The target is an RNA-binding S4 domain-containing protein from Pseudomonadota, possibly just one domain of it.

Target sequence: MNDDAETRIDKWLWAARFFKTRGLAKTAIDGGHVHINGTRAKPARCVHPGDTLDLTIGERKITLVVAGLSNTRGPAPVAQQLYAETPESLARAEAARAERRLGQPVRTGGRPTKRDRRAIHRFNEGADR

Starting nanobody binder, numbered sequentially along its chain: QVQLVESGGGLVQAGGSLRLSCAASGSISRYATWGWYRQAPGKQRELVAAIFAKDKTIYADSVKGRFTISRDNAKNTVYLQMNSLKPGDTAVYYCNLFWWRRDEKYDYWGQGTQVTVSS

Co-folded model of the target and the binder:
Amino acid sequence: MNDDAETRIDKWLWAARFFKTRGLAKTAIDGGHVHINGTRAKPARCVHPGDTLDLTIGERKITLVVAGLSNTRGPAPVAQQLYAETPESLARAEAARAERRLGQPVRTGGRPTKRDRRAIHRFNEGADR
Amino acid sequence: QVQLVESGGGLVQAGGSLRLSCAASGSISRYATWGWYRQAPGKQRELVAAIFAKDKTIYADSVKGRFTISRDNAKNTVYLQMNSLKPGDTAVYYCNLFWWRRDEKYDYWGQGTQVTVSS
Repeated sequence: MNDDAETRIDKWLWAARFFKTRGLAKTAIDGGHVHINGTRAKPARCVHPGDTLDLTIGERKITLVVAGLSNTRGPAPVAQQLYAETPESLARAEAARAERRLGQPVRTGGRPTKRDRRAIHRFNEGADR
Repeated sequence: QVQLVESGGGLVQAGGSLRLSCAASGSISRYATWGWYRQAPGKQRELVAAIFAKDKTIYADSVKGRFTISRDNAKNTVYLQMNSLKPGDTAVYYCNLFWWRRDEKYDYWGQGTQVTVSS
């Protein structure tokens, strides 16, 4: 069996749980937020094991290697086995998380600002975990 | 059914080198991913290195520059060349082989080989 059924990038992103729907994945691809092996992707382009993907989801940039293909969207632990995030991408995410902690003072009674709520809301809408 | 057999472990002094091998019996996918993991006593198993289809590789930061993963497809064998070994590299090293086909994961593990690095 030389080829399993090819997996389109939009379906793969949905199956791997980067987007809640294929429509959201297509929107991100059309917006230039998805690159395959350094090249801007189109929704109909297929992915294969060993491909490197660069994703922009909200303010986070994720680099991963495709490890498997799936036409179904399983639970998060299964979906996470379809890829491996690169060590450099993981370090970038941790550095960003640490900077946000340092940039938010220890608060004794404050509430998030309007801007903070809107940023959180947009991030959650664009990401599927 | 696939079985994995690791070899090449042993006792070595700090600064030394070892080469681990893992041979697969049976049929494997040309799209398979090979991995080396290790587990020290009292610690969780951690990824050391992986080699994906098209020879894309990933290394843990703690071994980068010292360890090299490679494979020989004709022999269904993956290797881990370990140079500049440190006592902190002491662990049981496990070979992993997996691939996906039609929404099923085929995932195989060896029984492990001990690597001990003395000071």

All structures here are computed, and every effect on binding is a prediction rather than a measurement.

## Variant 1

How does Ala53Val + Trp100Tyr stack up against the incumbent, the best binder so far?

Result: Far behind in predicted binding. In the starting binder, CDR2's Ala53 rests on the target's Pro49, and CDR3's Trp100 covers the target's Gly68, Gln81 and Leu82. The variant has no reliable pose. Valine may crowd the proline, or tyrosine may cover too little surface.

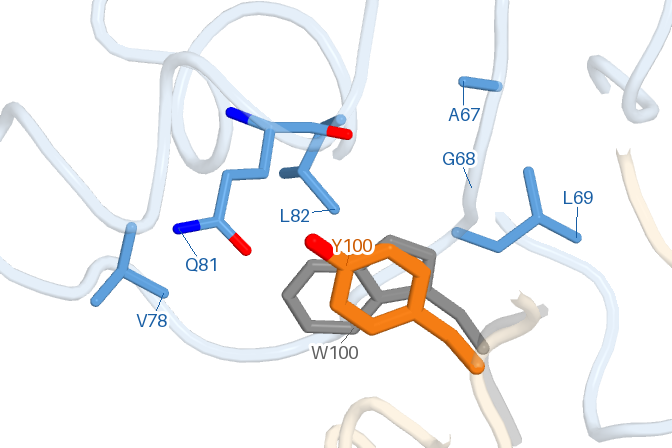
Trp100Tyr on the earlier pose, with the old side chain gray, the new one orange, and target residues including Gly68, Gln81 and Leu82 blue. The close-ups each come from a single predicted structure, whose polar contacts are dashed; a bond that most other predictions lack is treated as absent in the text.

## Variant 2

Does Arg30Lys compromise binding?

Result: No, predicted binding is intact, and the incumbent stays. In CDR1, arginine grazes the target's Asp3, while lysine grazes its Asp4. Keeping the positive charge at so marginal a contact apparently changes little.

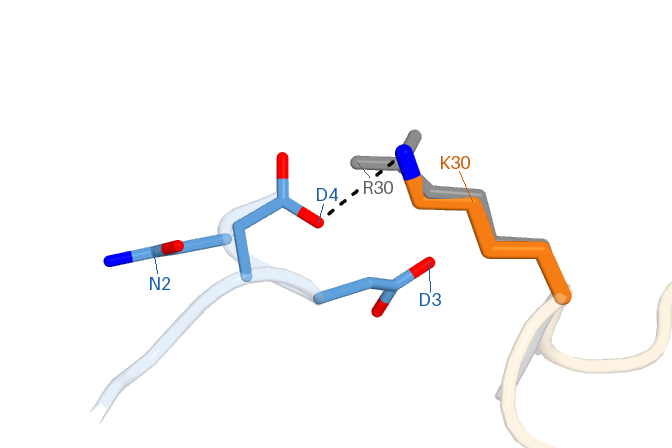
Arg30Lys near the target's Asn2, Asp3 and Asp4.

## Variant 3

In which direction does Arg30Tyr + Phe52Tyr + Arg102Gly push binding?

Result: Steeply downward, the prediction says. The binder's Arg30 and Arg102 only brush the target's Asp3 and Asp4, whereas its Phe52, in CDR2, lies against the target's Val65, Ala67 and Ala84. No convincing pose remains. A hydroxyl could be unwelcome on that nonpolar patch, though no mutation is isolated.

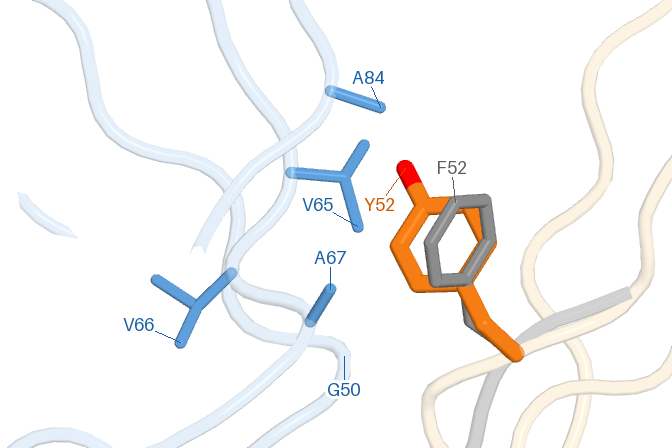
Phe52Tyr on the earlier pose, by the target's Val65, Ala67 and Ala84.

## Variant 4

How does Tyr59Ile compare with the incumbent?

Result: Ahead in predicted binding, so it becomes the incumbent. Both side chains at this CDR2 position hardly reach the target's Pro87, so the contacts do not explain the gain.

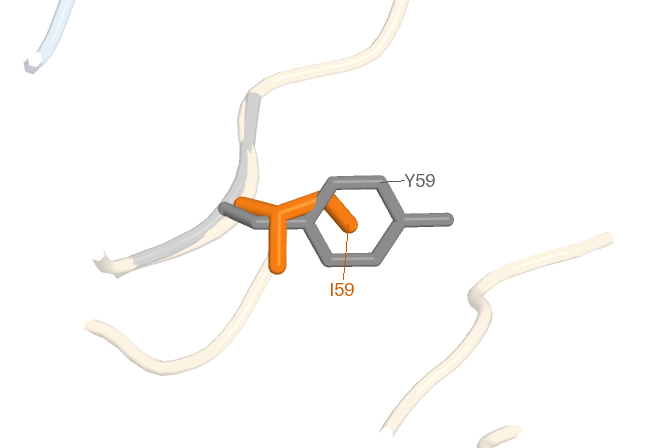
Tyr59Ile with the old binder laid onto the new pose, and no target residue close enough to draw.

## Variant 5

Does Lys54Arg + Asp103Ser weaken binding?

Result: No, it strengthens predicted binding, and both mutations carry forward. In CDR2, Arg54 keeps lysine's salt bridge to the target's Asp51. In CDR3, Ser103 preserves a hydrogen bond to the backbone of the target's Asn71, but rests against the target's Ser70 where aspartate made a hydrogen bond. Arginine's broader charged group may help, but the credit cannot be divided.

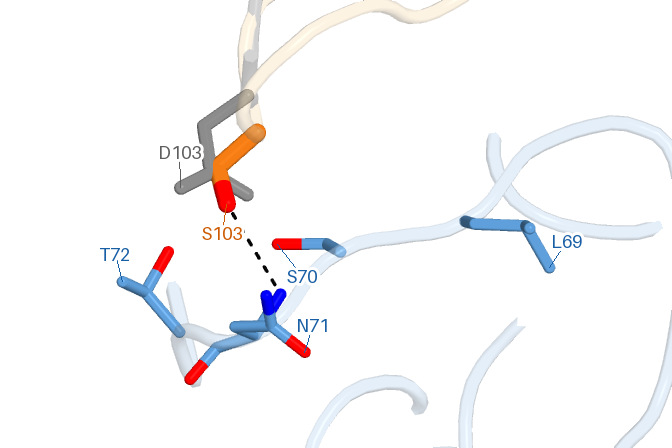
Asp103Ser beside the target's Ser70, Asn71 and Thr72.

## Variant 6

Which way does Tyr31Asn + Phe52Leu + Arg101Lys move binding?

Result: Sharply downward in the prediction. In the incumbent, Tyr31 leans on the target's Ala5 and Pro49, Phe52 covers the nonpolar patch, and CDR3's Arg101 forms a salt bridge with the target's Asp4. The variant cannot be placed reliably. Lysine retains the charge, so losing the aromatic rings seems the likelier cause.

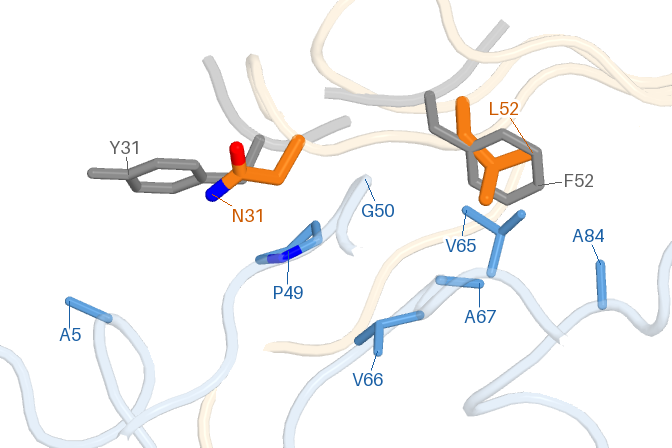
Phe52Leu and Tyr31Asn with the target's Ala5, Pro49, Val65, Ala67 and Ala84.

## Variant 7

Where does Arg54Tyr + Arg101His + Ser103Asn stand against the incumbent?

Result: Far behind in modelled binding. The binder shifts, giving up these positions' links to the target's Asp51, Asp4, Ser70 and Asn71, and Tyr31's contact with the target's Ala5. Now Tyr54 meets the target's Ala95 and hydrogen-bonds to its Glu99, His101 skims its Glu94, and Asn103 hydrogen-bonds to its Arg97. The new bonds apparently cannot replace the lost ones.

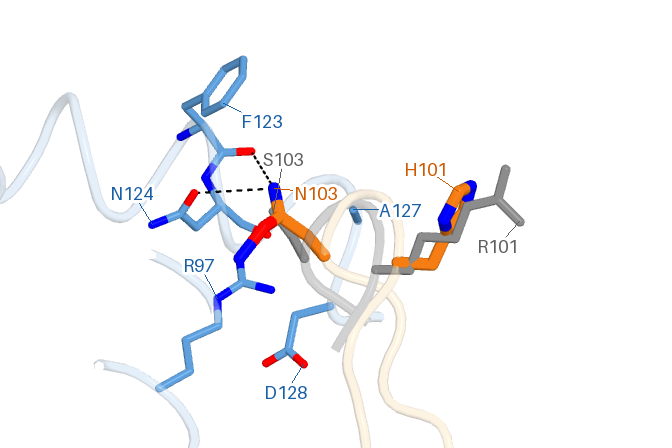
Ser103Asn and Arg101His, with the old binder on the new pose, near the target's Arg97, Phe123 and Asn124.

## Variant 8

Does Arg30Lys hurt binding in the current incumbent?

Result: No, predicted binding holds, and the mutation is not adopted. Neither side chain touches the target consistently, which probably explains the indifference.

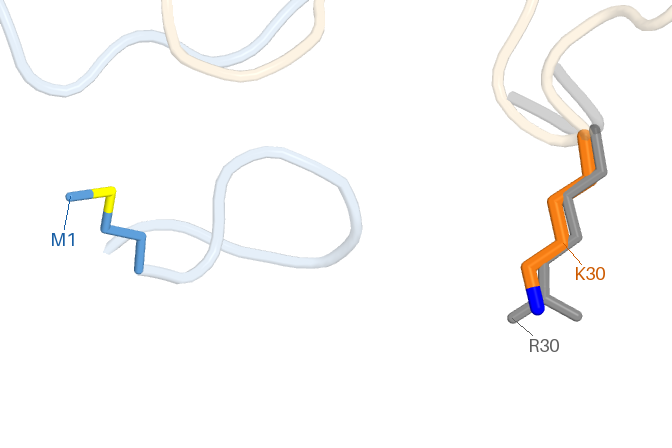
Arg30Lys with the target's Met1.

## Variant 9

In which direction does Tyr31Asp + Phe52Tyr + Ser103Asp push binding?

Result: Far downward, as computed. No dependable pose survives. Aspartate occupied binder position 103 in the starting design, so suspicion falls on the other mutations, which bring a charge toward the target's Ala5 and Pro49 and a hydroxyl toward its nonpolar patch.

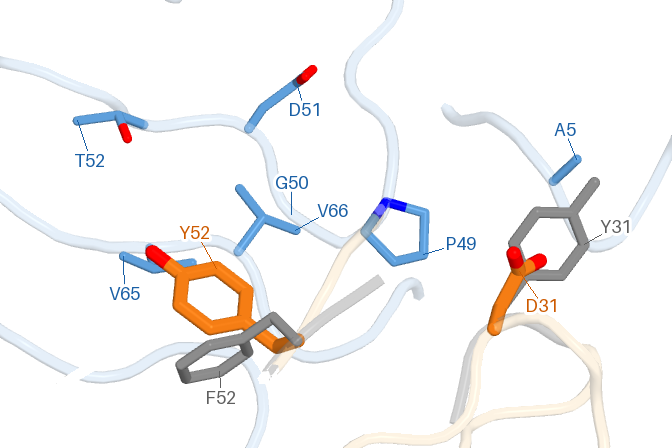
Phe52Tyr and Tyr31Asp on the earlier pose, near the target's Ala5, Pro49 and Val65.

## Variant 10

How does Arg54Phe + Ile58His + Phe98Tyr stack up against the incumbent?

Result: Far behind in predicted binding. The model cannot settle on a pose. Phenylalanine cannot reproduce Arg54's salt bridge to the target's Asp51. The other mutations add polarity where CDR2's Ile58 touches the target's Val65, Ala84 and Pro87, and where CDR3's Phe98 touches its Ala67. Any could be responsible.

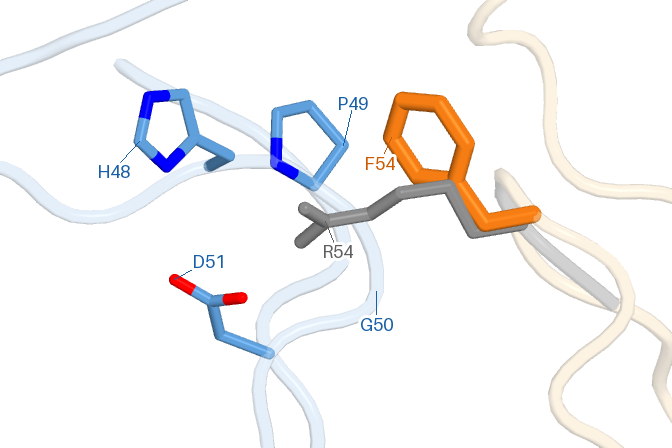
Arg54Phe on the earlier pose, beside the target's His48, Pro49 and Asp51.

## Variant 11

Does Ile58Phe compromise binding?

Result: Yes, predicted binding suffers severely. Isoleucine fits against the target's Val65, Ala84 and Pro87, but phenylalanine leaves the binder without a reliable pose. Both are hydrophobic, so the ring's size or shape is the probable obstacle.

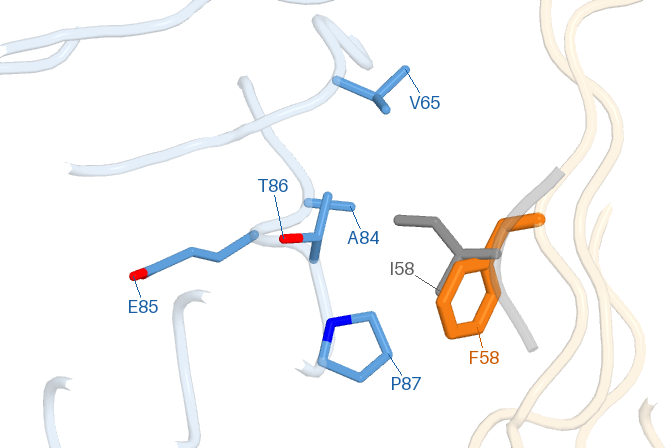
Ile58Phe by the target's Val65, Ala84 and Pro87.

## Variant 12

Which way does Ala53Met + Lys56Phe move binding?

Result: Steeply downward in the model. The incumbent's Ala53 sits against the target's Pro49, and its Lys56, also in CDR2, against the target's Val65. With both enlarged, no trustworthy pose emerges. Crowding is plausible at either site.

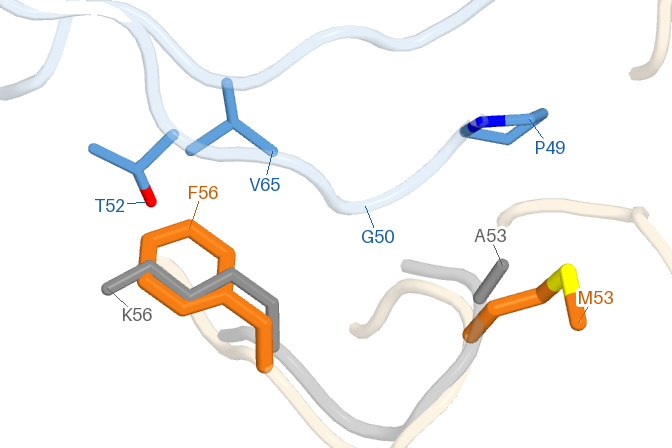
Lys56Phe and Ala53Met on the earlier pose, near the target's Pro49 and Val65.

## Variant 13

How does Lys56Ser compare with the incumbent?

Result: Behind in predicted binding. Serine touches the target's Gly50 and hydrogen-bonds to its backbone, but lysine's contact with the target's Val65 disappears, as does Phe52's with its Ala84. Lysine's long carbon chain seems worth more here than the added hydrogen bond.

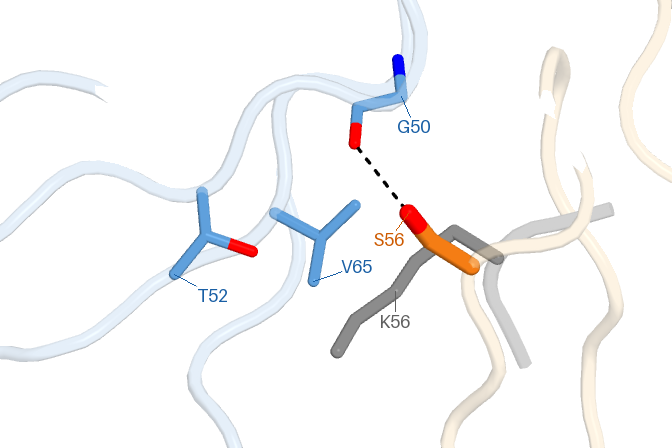
Lys56Ser with the target's Gly50, Thr52 and Val65.

## Variant 14

Does Ile58Leu + Lys105Tyr impair binding?

Result: No, predicted binding is about unchanged, and the incumbent stays. Leu58 still touches the target's Val65 but exchanges its Ala84 and Pro87 for Thr86. In CDR3, Tyr105 touches and hydrogen-bonds to the target's Gln81, just as lysine does, and Trp100 now reaches the target's Ser70. The changes look like an even trade.

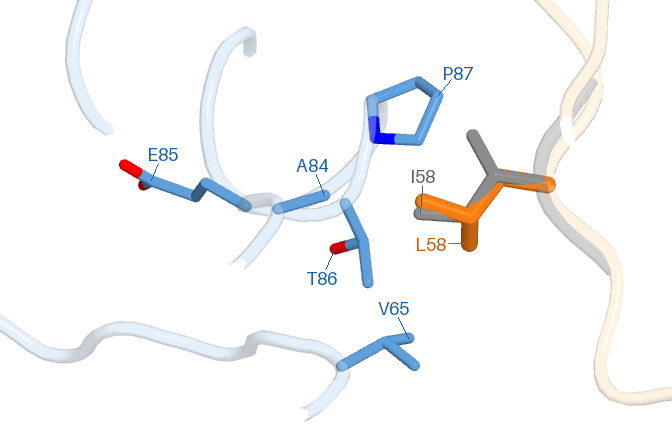
Ile58Leu by the target's Val65, Ala84, Thr86 and Pro87.

## Variant 15

In which direction does Trp100Phe + Ser103Asp push binding?

Result: Nowhere; predicted binding stays put, and neither mutation is kept. Phe100 covers the target's Gly68, Gln81 and Leu82 as tryptophan does. Asp103 holds the target's Asn71 backbone and restores the hydrogen bond to its Ser70. Meanwhile, Tyr31 gains contact with the target's Asp3, and Arg101 stops packing against its Asp4. A smaller ring appears adequate, which argues against ring size alone explaining Variant 1.

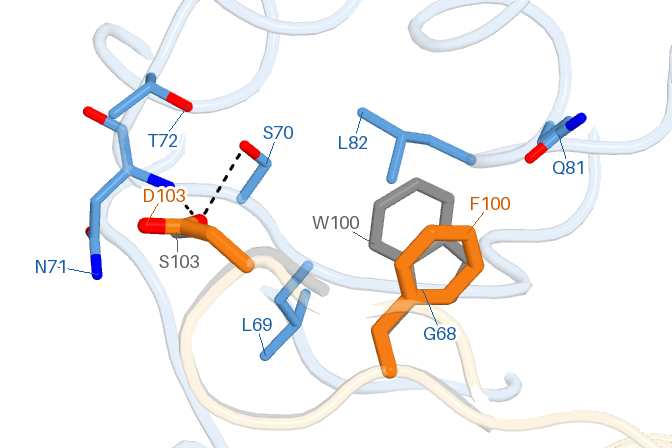
Trp100Phe and Ser103Asp with the target's Gly68, Ser70, Asn71, Gln81 and Leu82.

## Variant 16

How does Phe52Leu stack up against the incumbent?

Result: Far behind in predicted binding. Phenylalanine spans the target's Val65, Ala67 and Ala84, while leucine yields no credible pose. This mutation alone could account for Variant 6, and it suggests that these small target side chains need a broad, flat partner.

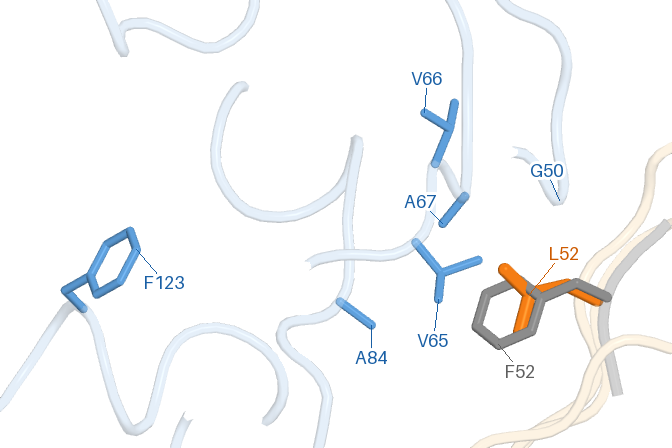
Phe52Leu by the target's Val65, Ala67 and Ala84.

## Variant 17

Does Ile58Leu + Glu104Ile + Lys105Tyr compromise binding?

Result: No, it strengthens predicted binding, and all three mutations are kept. Leu58 again moves from the target's Ala84 and Pro87 to its Thr86, retaining Val65. Tyr105 holds the target's Gln81 and also reaches its Arg129. Trp100 gains the target's Ser70, while Arg101 no longer packs on its Asp4.

Only Glu104Ile, in CDR3, separates this from Variant 14, so it appears to supply the gain in this background. Neither glutamate nor isoleucine contacts the target steadily, so any effect is probably indirect.

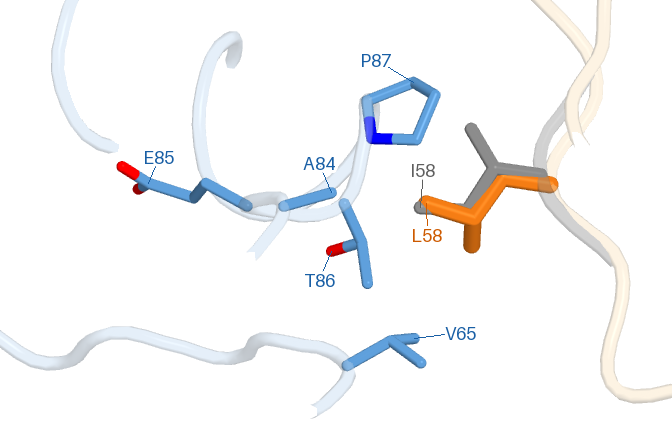
Ile58Leu with the target's Val65, Ala84, Thr86 and Pro87.

## What the target wants

The best design carries Lys54Arg + Ile58Leu + Tyr59Ile + Asp103Ser + Glu104Ile + Lys105Tyr. It has a confidently modelled interface and far better predicted binding than the start.

Final sequence: QVQLVESGGGLVQAGGSLRLSCAASGSISRYATWGWYRQAPGKQRELVAAIFARDKTLIADSVKGRFTISRDNAKNTVYLQMNSLKPGDTAVYYCNLFWWRRSIYYDYWGQGTQVTVSS

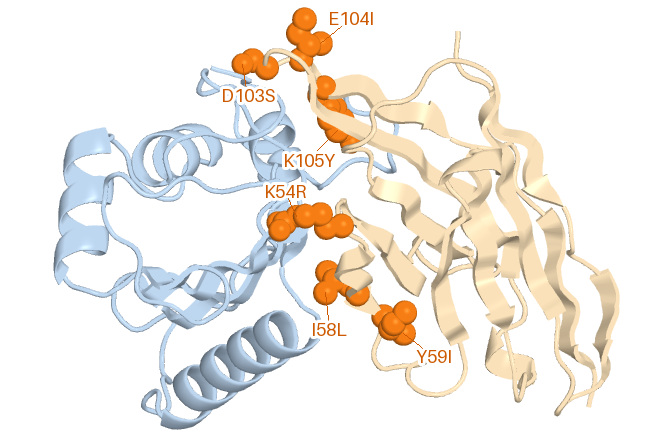
The whole final complex, with the target pale blue, the binder pale orange, and side chains that differ from the start as orange spheres.

The predictions favor a close-fitting CDR2 against the target's Val65 and its neighbors: phenylalanine at binder position 52, lysine's long chain at 56, and isoleucine or leucine at 58. The best design also keeps Tyr31 and the small Ala53 on the target's Pro49, and Phe98 on its Ala67, though these are only tested in combinations. At binder position 100, tryptophan or phenylalanine suits the target's Gly68, Gln81 and Leu82.

Around this packing, the predictions favor a positive residue at binder position 54 for the target's Asp51, serine or aspartate at 103 for its Asn71 backbone, and a hydrogen-bonding side chain at 105 for its Gln81. The framework's Lys64 pairs with the target's Glu88 but is never varied. Isoleucine at binder positions 59 and 104 appears helpful despite little direct contact.

The clearest things to avoid, according to the predictions, are leucine at binder position 52, phenylalanine at 58 and serine at 56. Combinations that enlarge Ala53, put tyrosine at 52, replace Tyr31 with a small polar residue or remove the charge at 54 also fare badly, although the blame there remains uncertain.